Nanobody designs against a Selenomonas DUF7678 domain-containing protein

Target sequence: MYTHGTIQIENETFTYDAKHFDEPSEYGIEGGRISKLGIRKGREVVLNYDRGWVIEPETEGAQLALLAICQKLN

Starting nanobody sequence: EVQLVESGGGLVQPGGSLRLSCTASGMISENNRVGWYRQAPGNQRELAATIIGRGMPFYADSVKGRFTISRDKNTVYLQMNSLKPEDTAVYYCHLVFLITEDYYDKYWGQGTQVTVSS

Predicted structure:
């Protein structure tokens, strides 16, 4: 299942694309349901997970976006 | 209301180790981001390490491989190994937890000094 959306963290807007399943797997973020996640701020990719970390979130905003998306989908 | 109490700072020689602790007093959910920022004199406060949710750790490049963040219930630990003079800073515990998608509670500790010097 694929979900595209936006997340507002304080004054920052992030967009995301997630591939996620009904069941946890070893490929998911922390063994969860999300196997692929991209988060962007404008044109900048601030997080990319694809069955493993490709780009780790470095800012509070990107990390909170990750927390919020995981609460919804993971 | 949550209060954060840091401990474990001090003076250590280069190559030494310290373990910082941050204990939250009060009710906390596990839906949070908690970690350590540091601020050297004349610099901006910067992220050192965080844990997201149950245990996703993230590290600044400058500390990867030397620092390990962990948590046990209401306490977050930062194990700092192979310390360098550039690690000298006040280390602050920072907790953010999501009450709803649109509402975040944020807290800072008072800071603990880490000094790495011969």

The site is a target helix running through Glu60 to Gln71, flanked by Ile9 and Glu10 on one side and Glu30, Trp53, Glu56 and Pro57 on the other. Numbering is sequential along each chain, not an antibody scheme. All structures and binding effects here are computed estimates that await experimental confirmation. Each design edits the current lead, initially the starting nanobody.

Gly53 to Gln with His94 to Asn in the binder is expected to leave affinity intact. Gln53 in CDR2 settles against target Leu67, while Asn94, like the histidine, only grazes target Glu60. The added packing brings no evident benefit, and the lead stays.

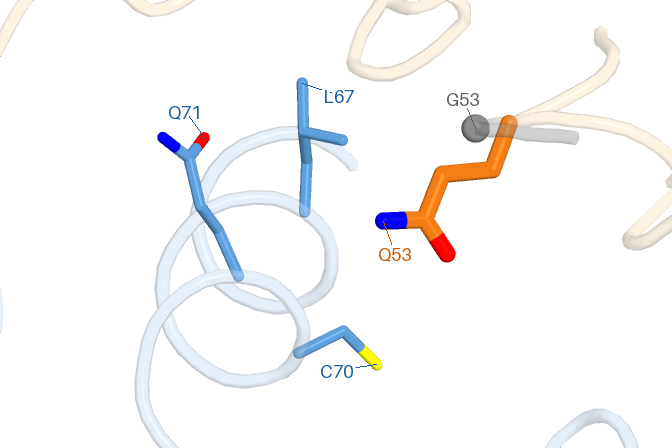
Gly53 to Gln near target Leu67, Cys70 and Gln71, with the old side chain gray, the new orange and target residues blue. These views use one predicted model apiece and draw its polar contacts as dashes; a bond that most other predictions lack is treated as absent in the text.

Swapping in Asn31 to Phe, Thr50 to Ile and Lys106 to Tyr gives a much weaker predicted binder. Phe31 remains peripheral, and Ile50 cannot keep threonine's hydrogen bond to target Gln63. Tyr106 replaces salt bridges to target Glu10 and Glu60 with a hydrogen bond to Glu10, probably a poor trade on this acidic patch.

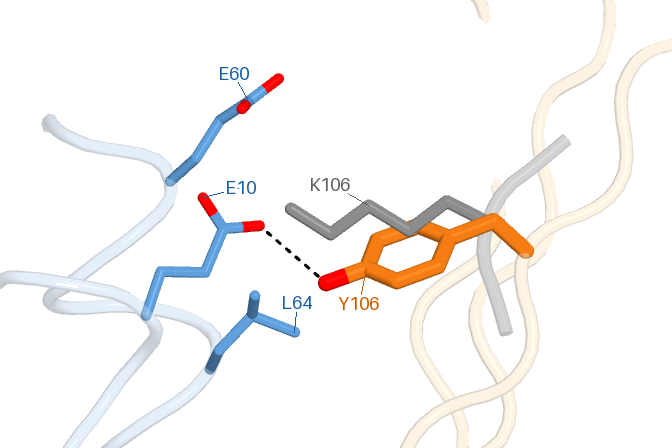
Lys106 to Tyr beside target Glu10, Glu60 and Leu64.

Predicted binding with Ile52 to Glu and Tyr104 to Asn worsens sharply. No reliable pose emerges. In the lead, Ile52 rests on target Gln63 and Leu67, and Tyr104 on target Ile9, so these largely nonpolar contacts may not tolerate polar replacements.

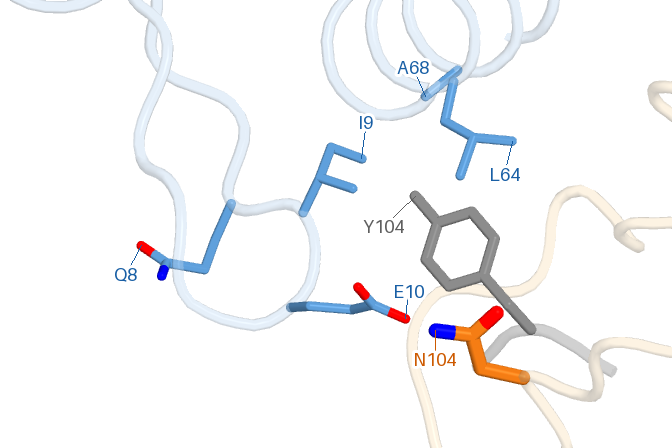
Tyr104 to Asn overlaid on the lead's pose, near target Ile9, Glu10 and Leu64.

With Asn32 to Phe, Arg33 to Thr and Lys106 to Ile, the binder is expected to grip far more loosely. It docks differently. Residue 33 leaves target Glu60, Gln63 and Leu64 to hydrogen-bond with Gln71, which Phe32 brushes. Ile106 lies against target Ile9, Glu10 and Leu64 but cannot form lysine's salt bridges.

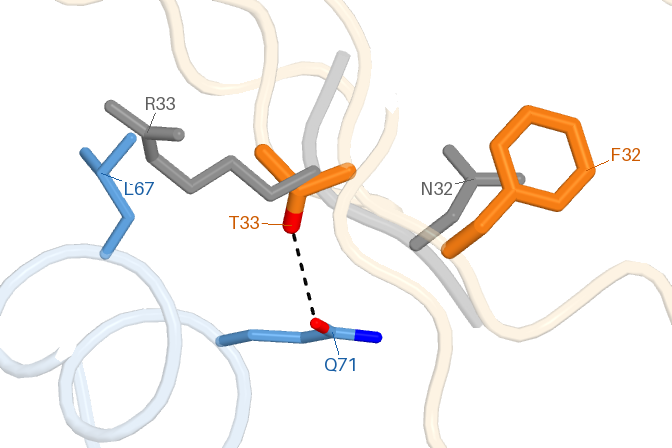
Arg33 to Thr and Asn32 to Phe near target Leu67 and Gln71, with the old binder overlaid on the new pose.

The design with Thr50 to Tyr, Gly55 to Asp and Leu98 to Phe is a weaker binder in the model. Tyr50 keeps the bond to target Gln63 and reaches the Pro57 backbone, and Asp55 adds a backbone hydrogen bond to target Glu30. However, residue 98 loses target Gln71, and binder Arg33 and Phe58 shed packing, suggesting that the new rings disturb their neighbors.

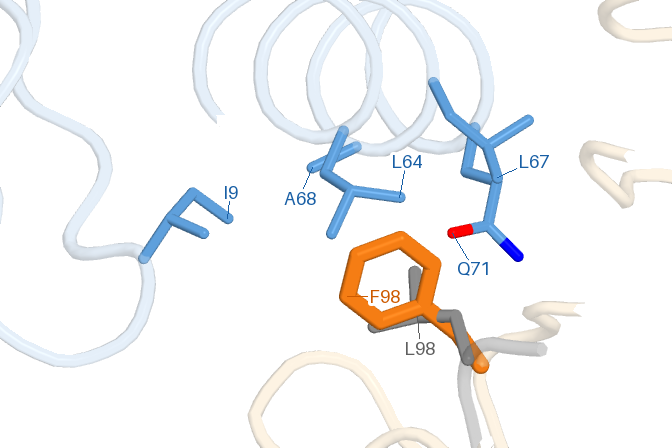
Leu98 to Phe beside target Leu64, Leu67, Ala68 and Gln71.

For Arg33 to Lys, Phe58 to Leu and Leu98 to Phe, predicted affinity falls below the current lead's. The pose shifts, and residue 58 abandons target Trp53, Glu56, Pro57 and Leu66 for Glu58 through Glu60 and Gln63. Phe98 gains target Leu64, and Lys33 pairs with target Glu60, but binder Lys106 loses that partner. Leucine may be too small to replace the ring at 58.

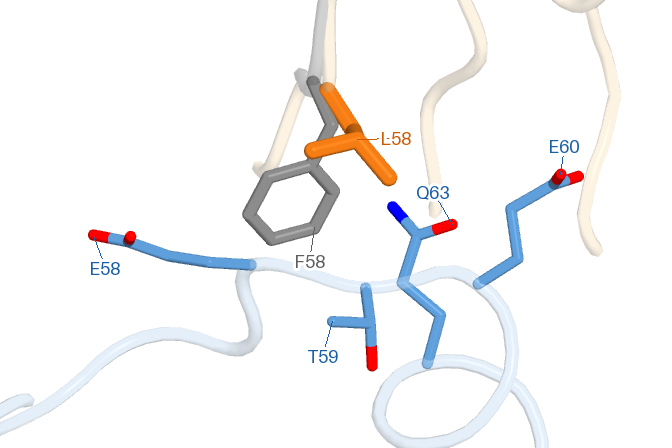
Phe58 to Leu near target Glu58, Thr59, Glu60 and Gln63, with the old binder overlaid on the new pose.

Asn32 to Ile with Glu101 to Thr is expected to leave affinity about unchanged. Residue 32 still only skims target Leu67. Residue 101 in CDR3 exchanges a salt bridge to target Lys72 for packing on Ile7, so that bridge appears dispensable. Neither edit is kept.

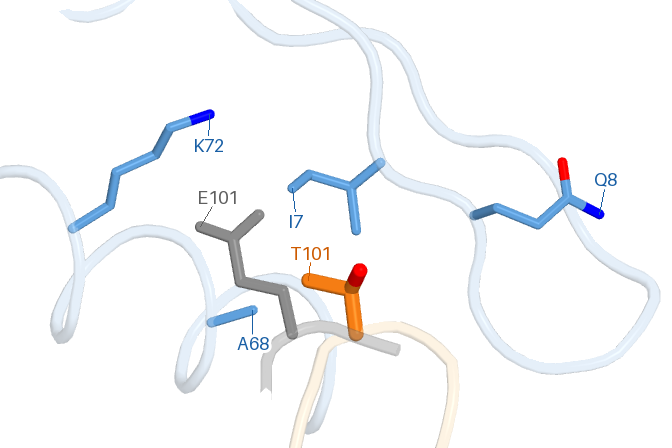
Glu101 to Thr near target Ile7, Ala68 and Lys72.

Swapping in Ile52 to Gln, Met56 to Arg and Tyr104 to Met leaves a far weaker binder, as modelled. Arg56 gives up target Ile29, Glu30 and Leu66 for Trp53 and a salt bridge to Glu56. Met104 moves from target Ile9 to Leu64, and both Gln52 and binder Thr50 lose their hold on target Gln63. The new charge pair apparently cannot repay these losses.

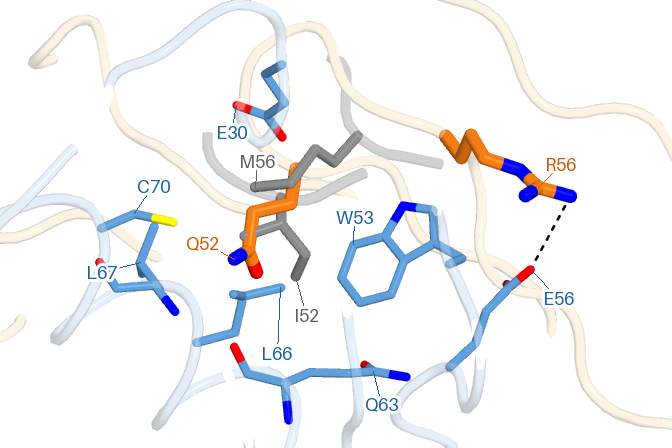
Met56 to Arg and Ile52 to Gln near target Trp53, Glu56, Gln63, Leu66 and Leu67.

Computed binding with Thr50 to Asn, Phe58 to Leu and Val96 to Leu worsens. Asn50 preserves the hydrogen bond to target Gln63, and Leu96 stays on target Leu64. Leu58 again leaves the Trp53 patch for the start of the target helix, making the missing ring a plausible cause.

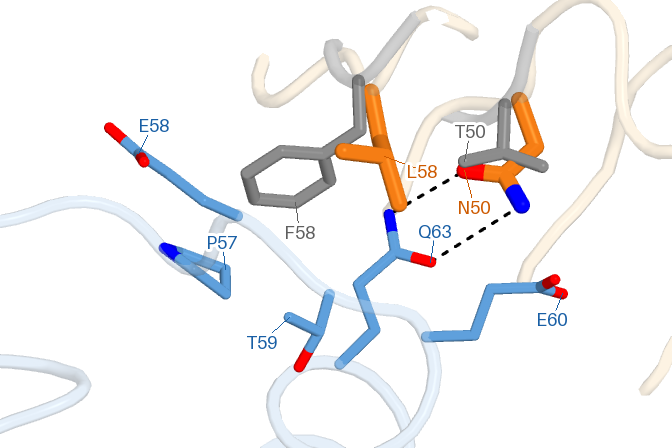
Phe58 to Leu and Thr50 to Asn near target Pro57, Glu60 and Gln63, with the old binder overlaid on the new pose.

Once Asn32 to Ser, Arg33 to Glu and Lys106 to Asn are made, the predicted grip is much looser. The model finds no convincing placement. Two positive charges near target Glu60 disappear and a negative one arrives, which likely turns attraction into repulsion.

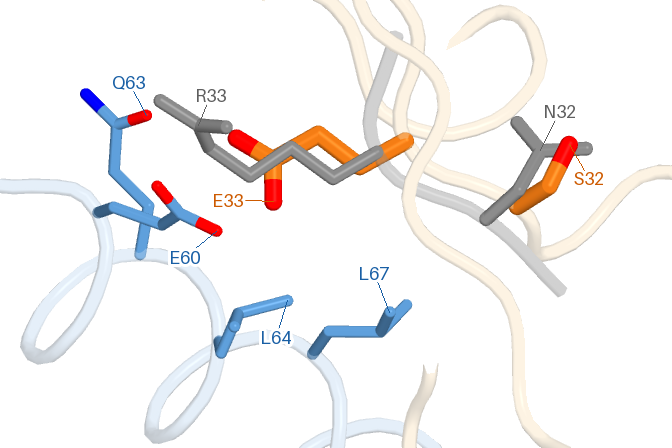
Arg33 to Glu and Asn32 to Ser overlaid on the lead's pose, near target Glu60, Gln63, Leu64 and Leu67.

The design with Ile52 to Pro and Leu98 to Tyr is predicted to be much the weaker binder. Its docking is uncertain. Both original side chains cover target Leu67; proline may distort CDR2, and tyrosine may be too bulky against the helix.

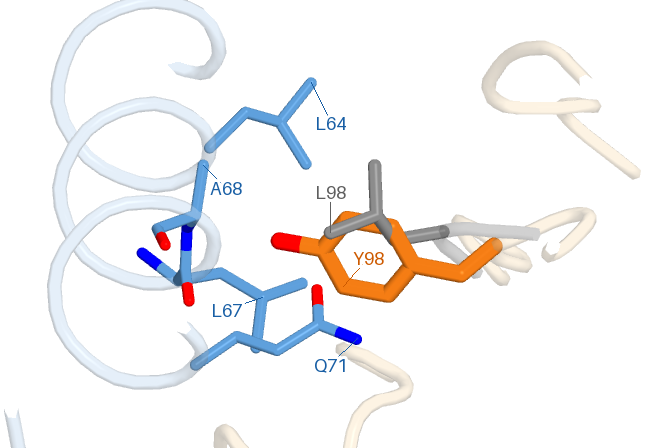
Leu98 to Tyr overlaid on the lead's pose, near target Leu67, Ala68 and Gln71.

For Ile52 to Leu, Phe58 to Leu and Lys106 to Ser, expected affinity is far below the current lead's. Without a dependable pose, the cause is unclear, though the edits remove both the ring beside target Trp53 and the charge between target Glu10 and Glu60.

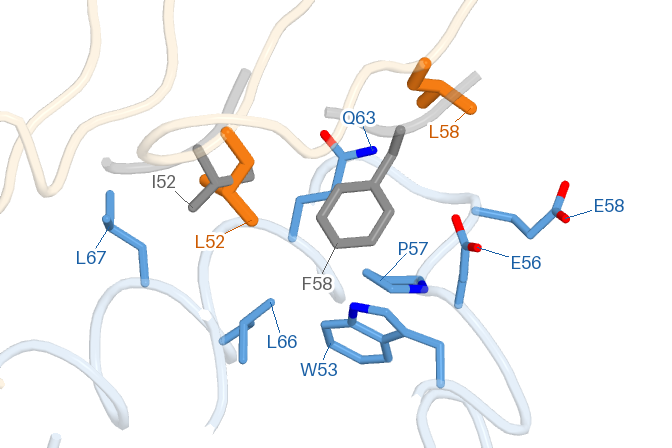
Phe58 to Leu and Ile52 to Leu near target Trp53, Pro57, Gln63, Leu66 and Leu67.

Leu98 to Met with Tyr104 to Leu is expected to raise affinity. Met98 keeps target Leu67 and Ala68 while releasing Gln71, and residue 104 moves from target Ile9 to Glu10 and Leu64. Binder Arg33 also gains a salt bridge to target Glu60. These aliphatic side chains may fit the helix more comfortably, though their effects cannot be separated. This becomes the current lead.

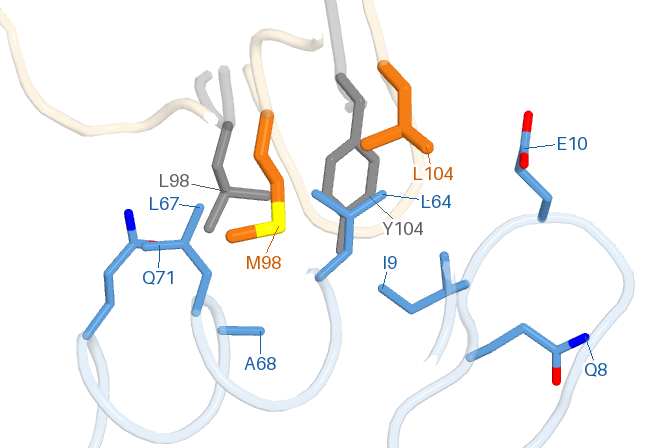
Leu98 to Met and Tyr104 to Leu near target Ile9, Glu10, Leu64, Leu67 and Ala68.

Swapping in Ile52 to Val, Glu101 to Thr and Tyr103 to His gives a stronger predicted binder. Residue 52 stays on target Gln63 and shifts from Leu66 to Leu67. Residue 101 trades target Ala68 and Lys72 for Ile9, perhaps usefully covering the residue that position 104 left. Position 103 makes no lasting contact before or after. All three edits carry forward.

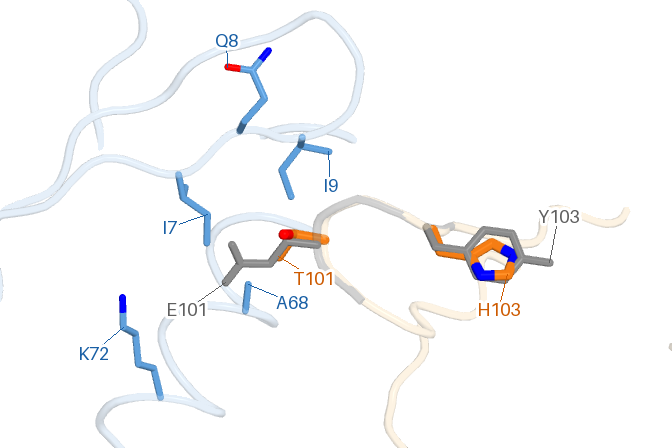
Glu101 to Thr and Tyr103 to His near target Ile7, Ile9, Ala68 and Lys72.

Predicted binding with Asn32 to Ser, Arg33 to Val and Phe97 to Ile improves. Val33 in CDR1 retains packing on target Gln63 and Leu64 without arginine's polar bonds, while framework Tyr37 regains a hydrogen bond to target Glu60. Ser32 hardly reaches the target and Ile97 has no steady contact, so the contacts do not fully explain the gain. This is the new lead.

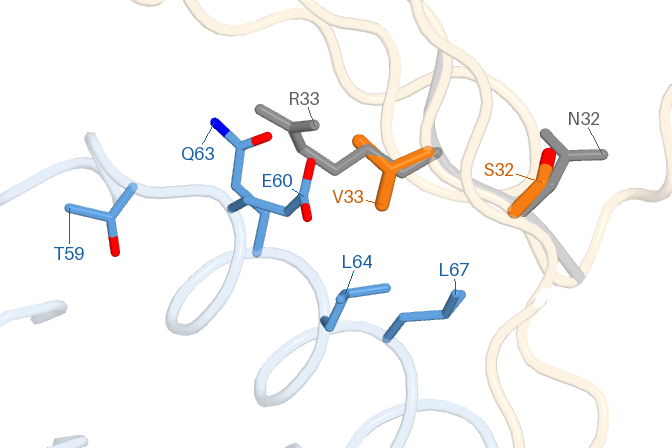
Arg33 to Val and Asn32 to Ser near target Glu60, Gln63, Leu64 and Leu67.

With Thr50 to Asp, Phe58 to Trp and Val96 to Phe, the binder is expected to grip far more loosely. The pose changes: Asp50 bonds to target Gln71 instead of Gln63, Phe96 moves from target Glu60 and Leu64 to Leu67, Cys70 and Gln71, and Trp58 finds no stable partner. The larger rings may not fit the original arrangement.

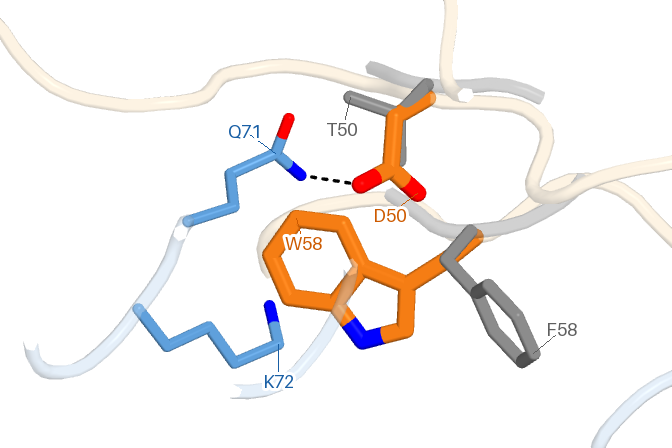
Phe58 to Trp and Thr50 to Asp with target Gln71 and Lys72, the old binder overlaid on the new pose.

The design with Phe58 to Lys and His94 to Asp is a much weaker binder in the model. Lys58 pairs with target Glu56, but binder Lys64 loses that salt bridge, and residue 58 no longer covers target Trp53, Gln63 or Leu66. Asp94 replaces a hydrogen bond to target Glu60 with a probably repulsive like charge. The lead stays.

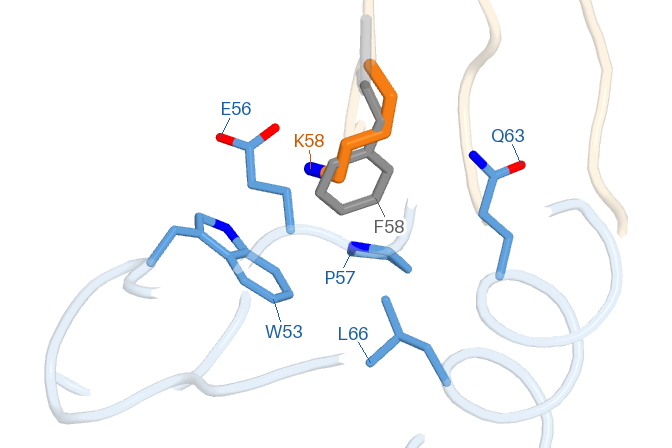
Phe58 to Lys near target Trp53, Glu56, Pro57, Gln63 and Leu66.

The best design carries Ser32, Val33, Val52, Ile97, Met98, Thr101, His103 and Leu104. It has a confidently modelled interface and is predicted to bind far better than the start.

Final sequence: EVQLVESGGGLVQPGGSLRLSCTASGMISENSVVGWYRQAPGNQRELAATIVGRGMPFYADSVKGRFTISRDKNTVYLQMNSLKPEDTAVYYCHLVIMITTDHLDKYWGQGTQVTVSS

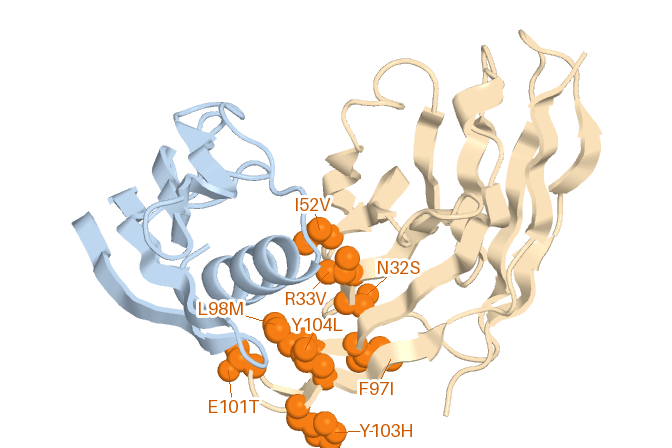
The final complex, with the target pale blue, the binder pale orange and side chains that differ from the start as orange spheres.

The predictions favor aliphatic side chains along the target helix: binder Val33, Val52, Val96 and Met98 cover target Gln63, Leu64, Leu67 and Ala68. Beside them, binder Phe58 spans target Trp53, Pro57 and Leu66, Met56 meets target Glu30 and Leu66, and Thr101 and Leu104 meet target Ile9 and Glu10. The favored polar contacts are binder Thr50 to target Gln63, binder Tyr37 and His94 to target Glu60, and salt bridges from binder Lys106 to target Glu10 and Glu60 and from binder Lys64 to target Glu56.

Every design replacing binder Thr50, Phe58 or Lys106 is predicted to bind less well, although always alongside other edits. With the same caveat, the predictions argue against aromatic rings at binder positions 96 and 98, polar residues or proline at 52, and new acidic side chains facing target Glu60.